A binder for this site had to cover aromatic and aliphatic side chains while also satisfying the hydroxyls and exposed backbone groups scattered among them, largely on loops. The target was a ricin B lectin domain-containing protein from Actinomycetes, and the starting binder was a helical miniprotein of 88 residues.

Target sequence: MRRVFGSRVSRRVAALTVAAAWLGAAQTVSASATAEAYQTTITHSQSGKCLDGSLSQGVRLVSCDSGAYQQWIVSVSSAATIKHVQSGKCLDGSASQGIRLITCDGGTYQQWNTNLPGYVVKHVQSGKCLDGSVSQGVRLITCSGANYQAWYL

Starting binder: MDRVELLLEFIEEVNREEGNPPFTPEEREEVREAVERIRRIVATFASESEAYIYAASQVGKLFLKLKKGISREGALRIALRFVEVNLQ

Predicted structure:
């Protein structure tokens, strides 16, 4: 049998019971699905260039060189971290500071939805998309579906 | 025919449908090596939809490296085949 998505929605979210009766209102919270992390380059579809991390020059698009500054640990998840292998820092987005590498803090400014169609990498906190421009670099801008916002992870 | 060869032949068919020249023997070996790597990681996903998204990205990278064009539809067809073969 062939399945486009599988015969079952394979989401593994454990919905746990709430044991409220003898301790007042307590909620059992579902365990988060654990996305599988892998090491990869992040390639900009339109330019063919790679995401490169530099503590002195920031996050840039440069020619792909297979070097350690272009290696990232990512996952396919609605809230993935994107971790720079060489520095151990995380991709961070903010409206005031743009795209940066900073110490990983587990916050929503460092969470990215990579589980979307169209190769989109969407910033959870802002709802904006990772965008690559040869002239203006790597930025967060309104999601458009354009090839400037398509990334191979 | 083993699963690596099934995927390789399917990728060759999509490559022809995209209007690209046939793979040279060297390109075909590069594609085989990519198939082996992608299959290994596809097998680690618990979710078929996540495996599909991963595979689609890897197909995009493969065709970029080969300096060949591929449509989003063509890349998604190959990605689906990776997931289907993994279930078998």
């Amino acid at each position: 049998m062939r399945r486009v998505f599988g015969s079952r929605v394979s989401r593994r979210v454990a919905a746990l019971t709430v044991a409220a009766a003898w301790l007042g209102a307590a909620q059992t919270v579902s365990a988060s699905a654990t996305a599988e992390a892998y090491q990869t380059t992040i390639t900009h579809s339109q330019s063919g260039k790679c995401l490169d991390g530099s503590l002195s020059q920031g996050v840039r698009l440069v020619s792909c060189d297979s070097g350690a500054y272009q290696q990232w640990i990512v996952s396919v998840s609605s809230a993935a971290t994107i971790k720079h292998v060489q520095s151990g820092k995380c991709l961070d987005g903010s409206a005031s500071q743009g795209i940066r590498l900073i110490t990983c803090d587990g916050g929503t400014y460092q969470q990215w939805n990579t589980n979307l169609p169209g190769y989109v990498v969407k910033h959870v906190q802002s709802g904006k998309c990772l965008d690559g421009s040869v002239s203006q670099g790597v930025r967060l801008i309104t999601c458009s579906g354009a090839n400037y916002q398509a990334w191979y992870l | 025919m083993d699963r690596v060869e099934l995927l390789l032949e399917f990728i060759e068919e999509v490559n022809r449908e995209e209007g690209n020249p046939p793979f040279t023997p060297e390109e075909r070996e590069e594609v085989r090596e990519a198939v082996e790597r992608i299959r290994r990681i596809v097998a680690t996903f618990a979710s078929e939809s996540e495996a599909y998204i991963y595979a689609a990205s890897q197909v995009g990278k493969l065709f970029l490296k080969l300096k060949k064009g591929i449509s989003r539809e063509g890349a998604l067809r190959i990605a689906l085949r990776f997931v289907e073969v993994n279930l078998q």

All structures and changes in binding were computed, not measured. A script chose the binder mutations, and each design was built on and compared with the best so far, termed the working design.

## Design 1

The sequence containing E48I+E50G+L64W was predicted to bind more loosely. All three positions lay on binder helix 3. W64 gained a hydrogen bond to the backbone of target S45 but gave up leucine's contact with target Y152. As the binder shifted, G50 only grazed target V76 and binder F45 left it, so poorer coverage of both patches may explain the loss.

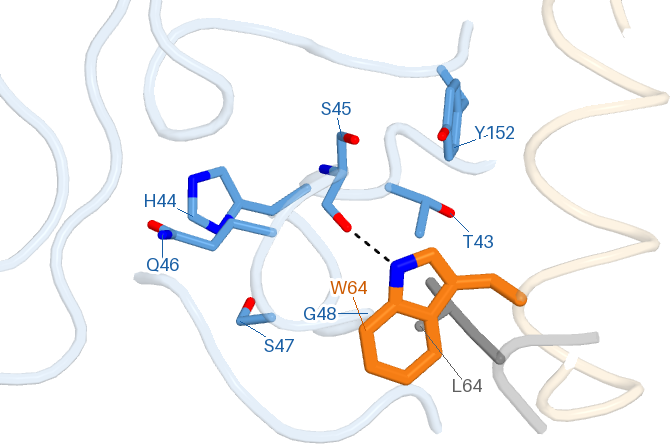
L64W, with the old side chain in gray, the new one in orange, and target residues including S45, G48 and Y152 in blue. The close-ups each come from a single predicted structure, whose polar contacts are dashed; the description keeps to bonds found in a majority of the models.

## Design 2

The mutant K61V+R72K was classified computationally as strongly affinity-reducing. Binder K61, on helix 3, had hydrogen-bonded to target T40 and the T41 backbone, while R72, on helix 4, had engaged target Y119 and N147. A valine side chain cannot donate such bonds, although the mutant complex was too uncertain to show what changed.

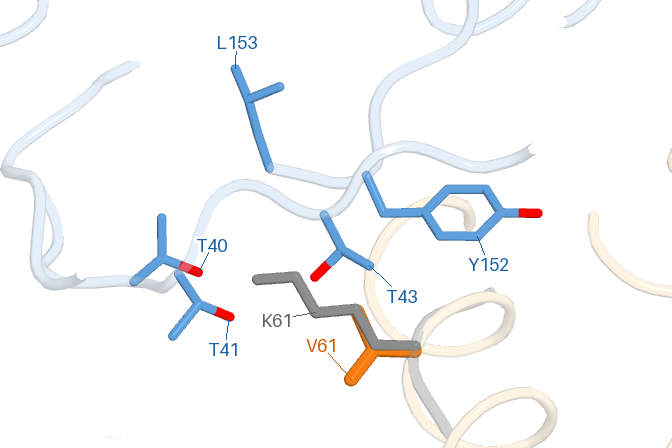
K61V overlaid on the working design's pose, beside target T40, T41 and Y152.

## Design 3

For F45S+L80K, the predicted verdict was a large loss. Serine removed the loop phenylalanine that had rested against target V76. Binder position 80 made no lasting target contact before or after, so any effect of that lysine was probably indirect, perhaps through the binder's fold.

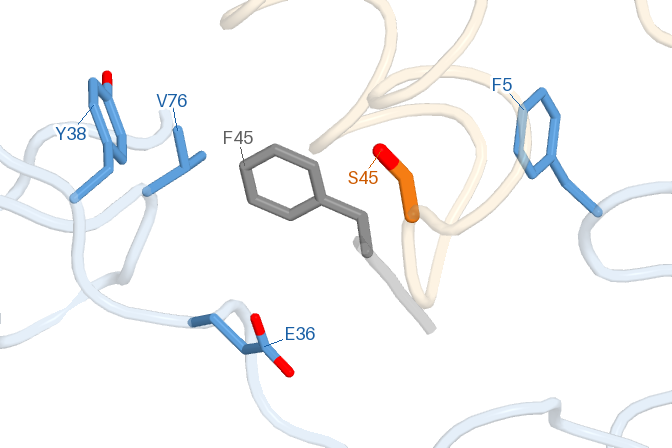
F45S with target E36, Y38 and V76.

## Design 4

According to the prediction, S49F+R72T+A75M made the binder much worse at holding the target. In a shifted pose, F49 reached target N115 and M75 reached target Y152, but T72 retained neither of arginine's contacts with target Y119 and N147. The added nonpolar contact apparently did not compensate.

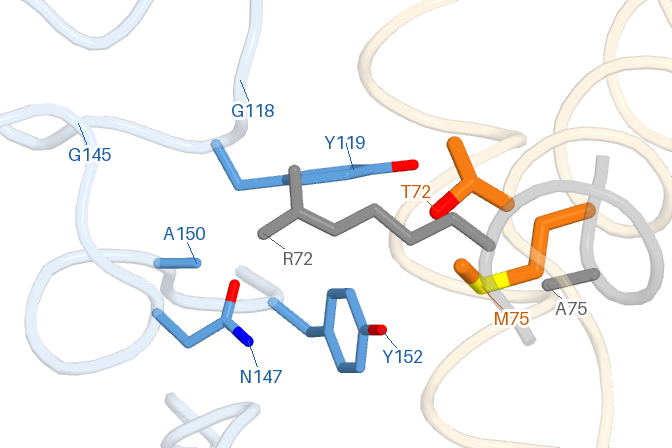
R72T+A75M near target Y119, N147 and Y152.

## Design 5

Much weaker binding was computed for F45R+E50S+K61R. The mutations replaced two residues lying against target V76 and the lysine bonded to target T40 and T41. Arginine preserved the charge at position 61 with a different geometry, but no reliable pose was available to locate the problem.

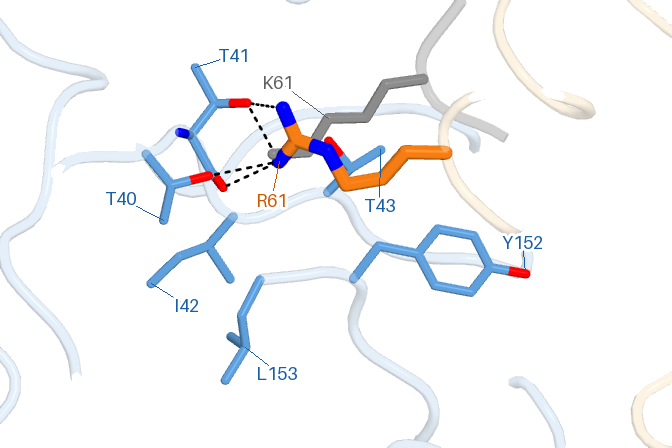
K61R among target T40, T41, Y152 and L153.

## Design 6

The sequence containing E48Y+R72T was modelled as binding more loosely. Y48 found no stable partner, and T72 lost the hydrogen bond to target N147 and only brushed Y119. Threonine was probably too short to span the gap that arginine had bridged.

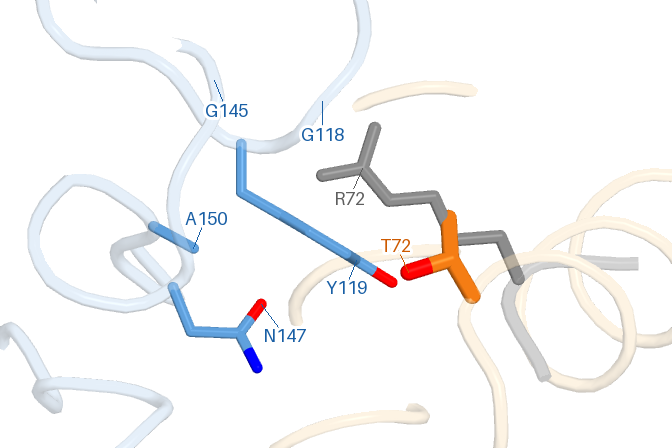
R72T opposite target Y119 and N147.

## Design 7

The predicted classification of E50D+G60S+K61R was strongly affinity-reducing. These helix 3 mutations shortened a side chain touching target V76, added a hydroxyl near target Y152 and replaced the hydrogen-bonding lysine. The binder could not be placed reliably, leaving K61R, shared with design 5, only a suspect.

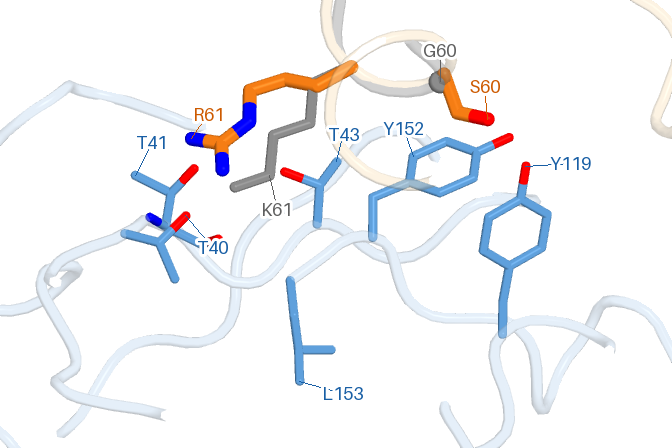
G60S+K61R superimposed on the working design's pose, with target T40, T41, Y119 and Y152.

## Design 8

F45N+E50A+Q58M received a computed verdict of a large loss. A50 still touched target V76, but N45 did not, and M58 lacked glutamine's hydrogen bond to the target L153 backbone. The binder moved, separating its I53 from target N115. New bonds from binder R72 to the backbone of target G145 and A146 seemed insufficient to offset this.

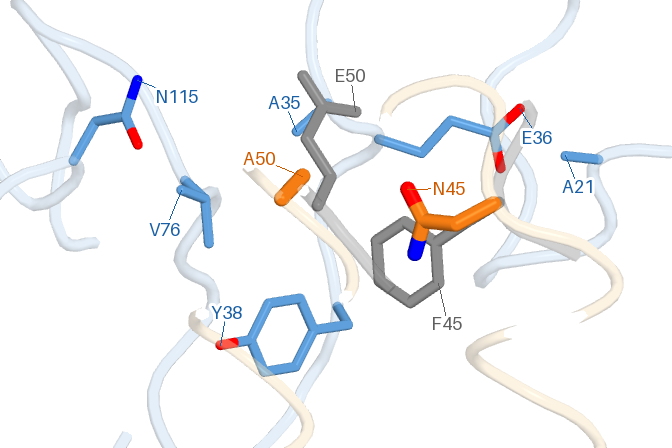
F45N+E50A with target E36, V76 and N115.

## Design 9

According to the prediction, E48M+I53Q left the binder worse at holding the target. Q53, on helix 3, stayed against target V76 and added hydrogen bonds to target N115 and the L116 backbone. M48 made no lasting contact, and binder F45 moved from target V76 to E36. The new bonds may not have repaid the cost of desolvating an amide beside valine.

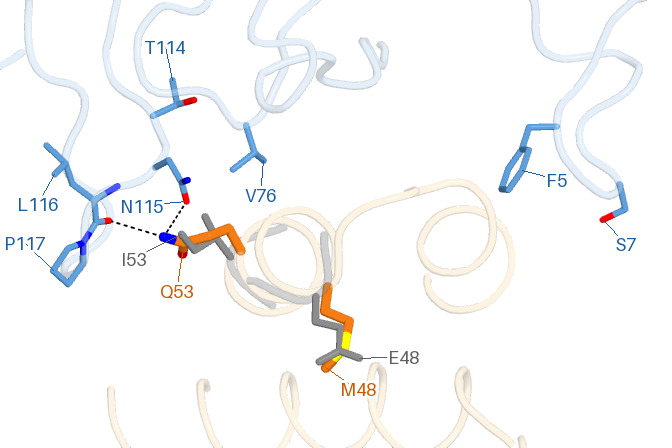
E48M+I53Q with target F5, V76, N115 and L116.

## Design 10

Much tighter binding was computed for T44R+G60H. Both original residues had scarcely reached the target. R44, on helix 2, now formed a salt bridge with target E36, while H60, on helix 3, lay against target Y119 and Y152 and hydrogen-bonded to Y119. Histidine suits tyrosine neighbors because it offers both a flat ring and polar nitrogens.

The pose shifted at some cost, including the bond from the binder A56 backbone to target Y119. Neither mutation was tested alone, and both were carried forward in the new working design.

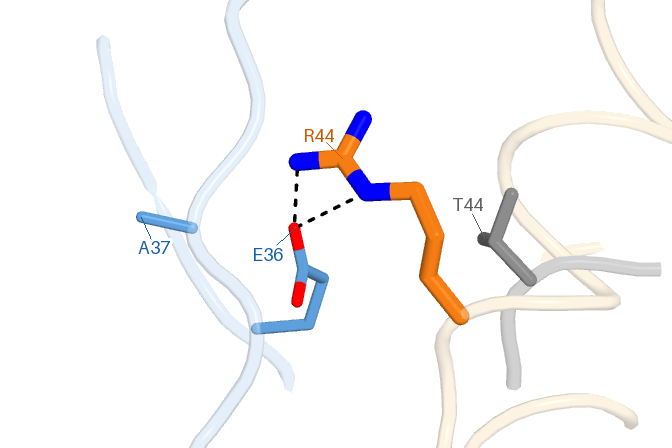
T44R beside target E36 and A37.

## Design 11

The sequence containing I41A+K61H was predicted to bind far more loosely. H61 kept the bond to the target T41 backbone and added bonds to target T43 and the Y152 backbone, but lost T40. That exchange alone hardly explained the result. Lysine's charge may have mattered, or trimming binder I41, which had only skimmed target Y38, may have loosened helix 2.

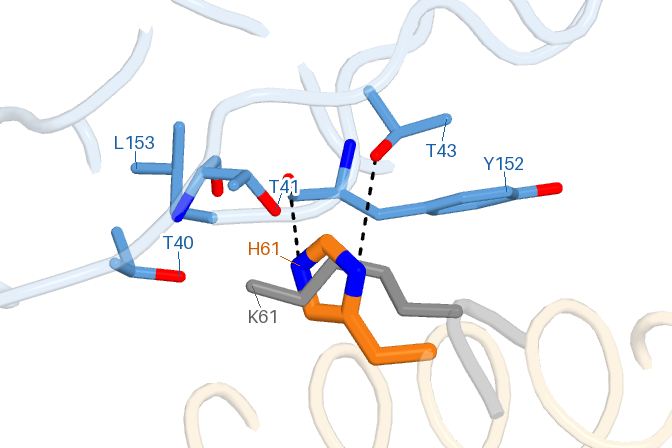
K61H among target T40, T41, T43 and Y152.

## Design 12

The mutant E48N+I53H+L64Y was classed by the prediction as strongly affinity-reducing. H53 and Y64 gained hydrogen bonds to target N115 and the G48 backbone, respectively. However, N48 left target F5, Y64 left target Y152, and binder S57 lost its bond to the target L153 backbone. As in design 1, an aromatic residue at position 64 accompanied a shifted pose, suggesting a poor fit.

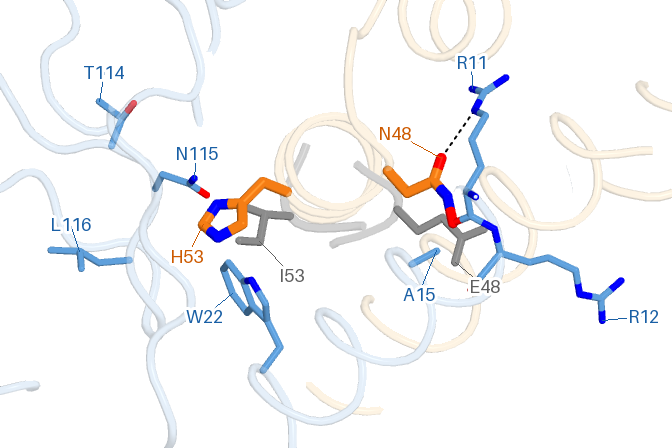
E48N+I53H with target residues including T114, N115 and L116.

## Design 13

For Y52F+K61L, the computed verdict was a large loss. Binder position 52 remained out of contact. L61 preserved lysine's packing against target T43 and Y152 but not its hydrogen bonds, and binder R72 lost its bond to target N147. Nonpolar contact alone therefore appeared inadequate at position 61.

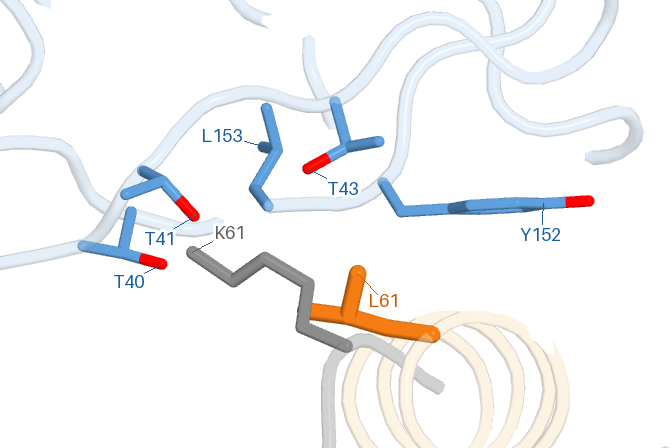
K61L beside target T40, T41, T43 and Y152.

## Design 14

According to the prediction, K61E+L80F+L87F made the binder far worse at holding the target. Neither helix 4 leucine had steadily touched the target. Glutamate reversed the charge at position 61 and removed a hydrogen-bond donor, a plausible cause that the uncertain complex could not confirm.

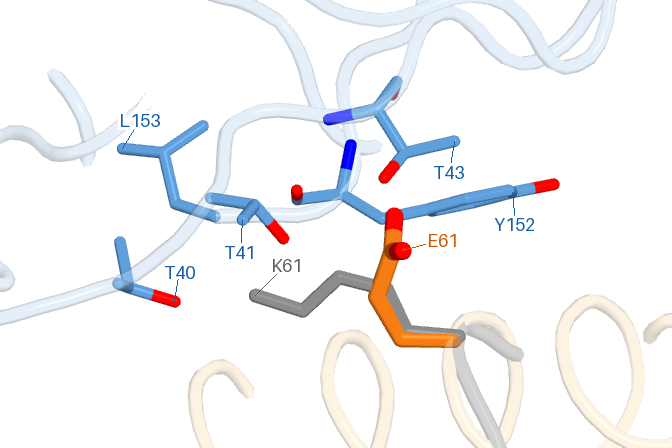
K61E overlaid on the working design's pose, near target T40, T41 and L153.

## Design 15

Essentially unaltered binding was computed for E48L+R72D. L48 lost contact with target F5. D72 gave up target N147 but stayed against Y119 and hydrogen-bonded to it. Unlike threonine earlier, aspartate kept that tyrosine engaged, so this contact may have mattered more than positive charge, although the backgrounds differed. Neither mutation was retained.

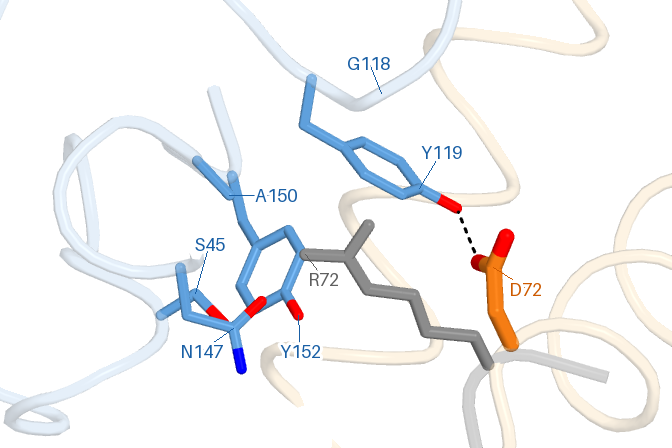
R72D with target Y119, N147 and Y152.

## Design 16

The sequence containing E50R+S57F+L76E was predicted to bind more tightly. R50 remained against target V76 and took over the salt bridge to target E36, as binder R44 turned to the target A35 backbone. The binder A46 backbone also bonded to E36.

On helix 3, F57 traded serine's hydrogen bond to target L153 for broader packing across target Y119, Y152 and L153. From helix 4, E76 hydrogen-bonded to Y119, which leucine had only grazed. Better charge pairing and fuller coverage of the tyrosines may both have contributed, and all three mutations entered the working design.

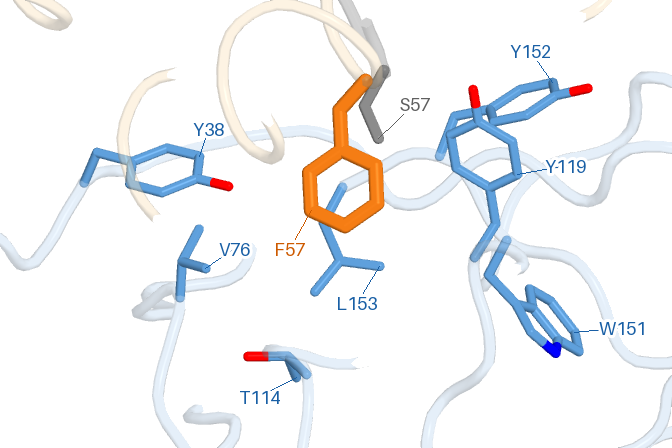
S57F among target Y119, Y152 and L153.

## Design 17

The computed classification of R44M+F57L was affinity-reducing. M44 lost arginine's hydrogen bonds to the backbone of target A35 and A37. L57 touched the same residues as phenylalanine with a smaller, nonaromatic surface, and binder K61 lost a bond to the target L153 backbone as the pose shifted. Either mutation could have been responsible, and neither was kept.

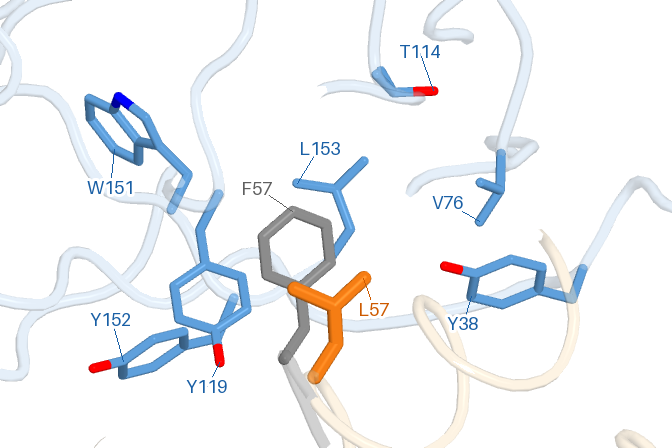
F57L against target Y119, Y152 and L153.

## Final design

Design 16 was the best overall. It carried T44R+E50R+S57F+G60H+L76E, had a confidently modelled interface and was predicted to bind far more tightly than the starting binder.

Final sequence: MDRVELLLEFIEEVNREEGNPPFTPEEREEVREAVERIRRIVARFASESRAYIYAAFQVHKLFLKLKKGISREGAERIALRFVEVNLQ

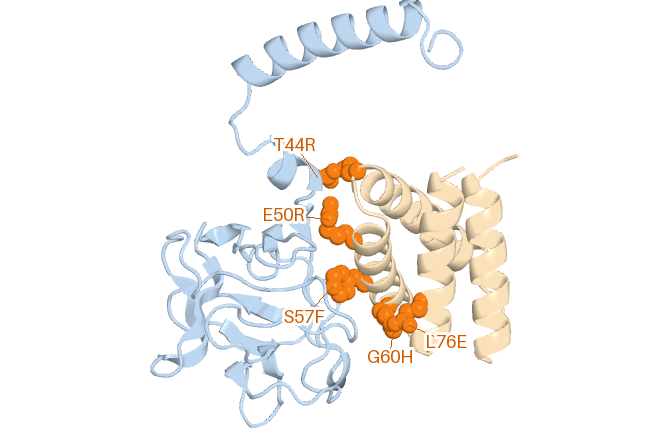
The final complex, with the target in pale blue, the binder in pale orange and the side chains that differ from the start as orange spheres.

## Preferences of the site

The predictions favored covering target Y119 and Y152 with rings from helix 3, binder F57 and H60, supported by L64 and by helix 4 residues able to reach Y119, here R72 and E76. They also favored arginines at binder positions 44 and 50 for target E36 and its neighboring backbone, and nonpolar F45 and I53 around target V76. Binder K61 combined a chain that packed against target Y152 with an amine that bonded to target T40, T41 and L153.

Every design that replaced K61, even with arginine, was predicted to bind far more weakly. The predictions also disfavored designs with polar residues at binder positions 45 or 53, large aromatics at 64, or threonine at 72, even when new contacts formed. Because mutations were always combined, these preferences remained inferences about individual positions.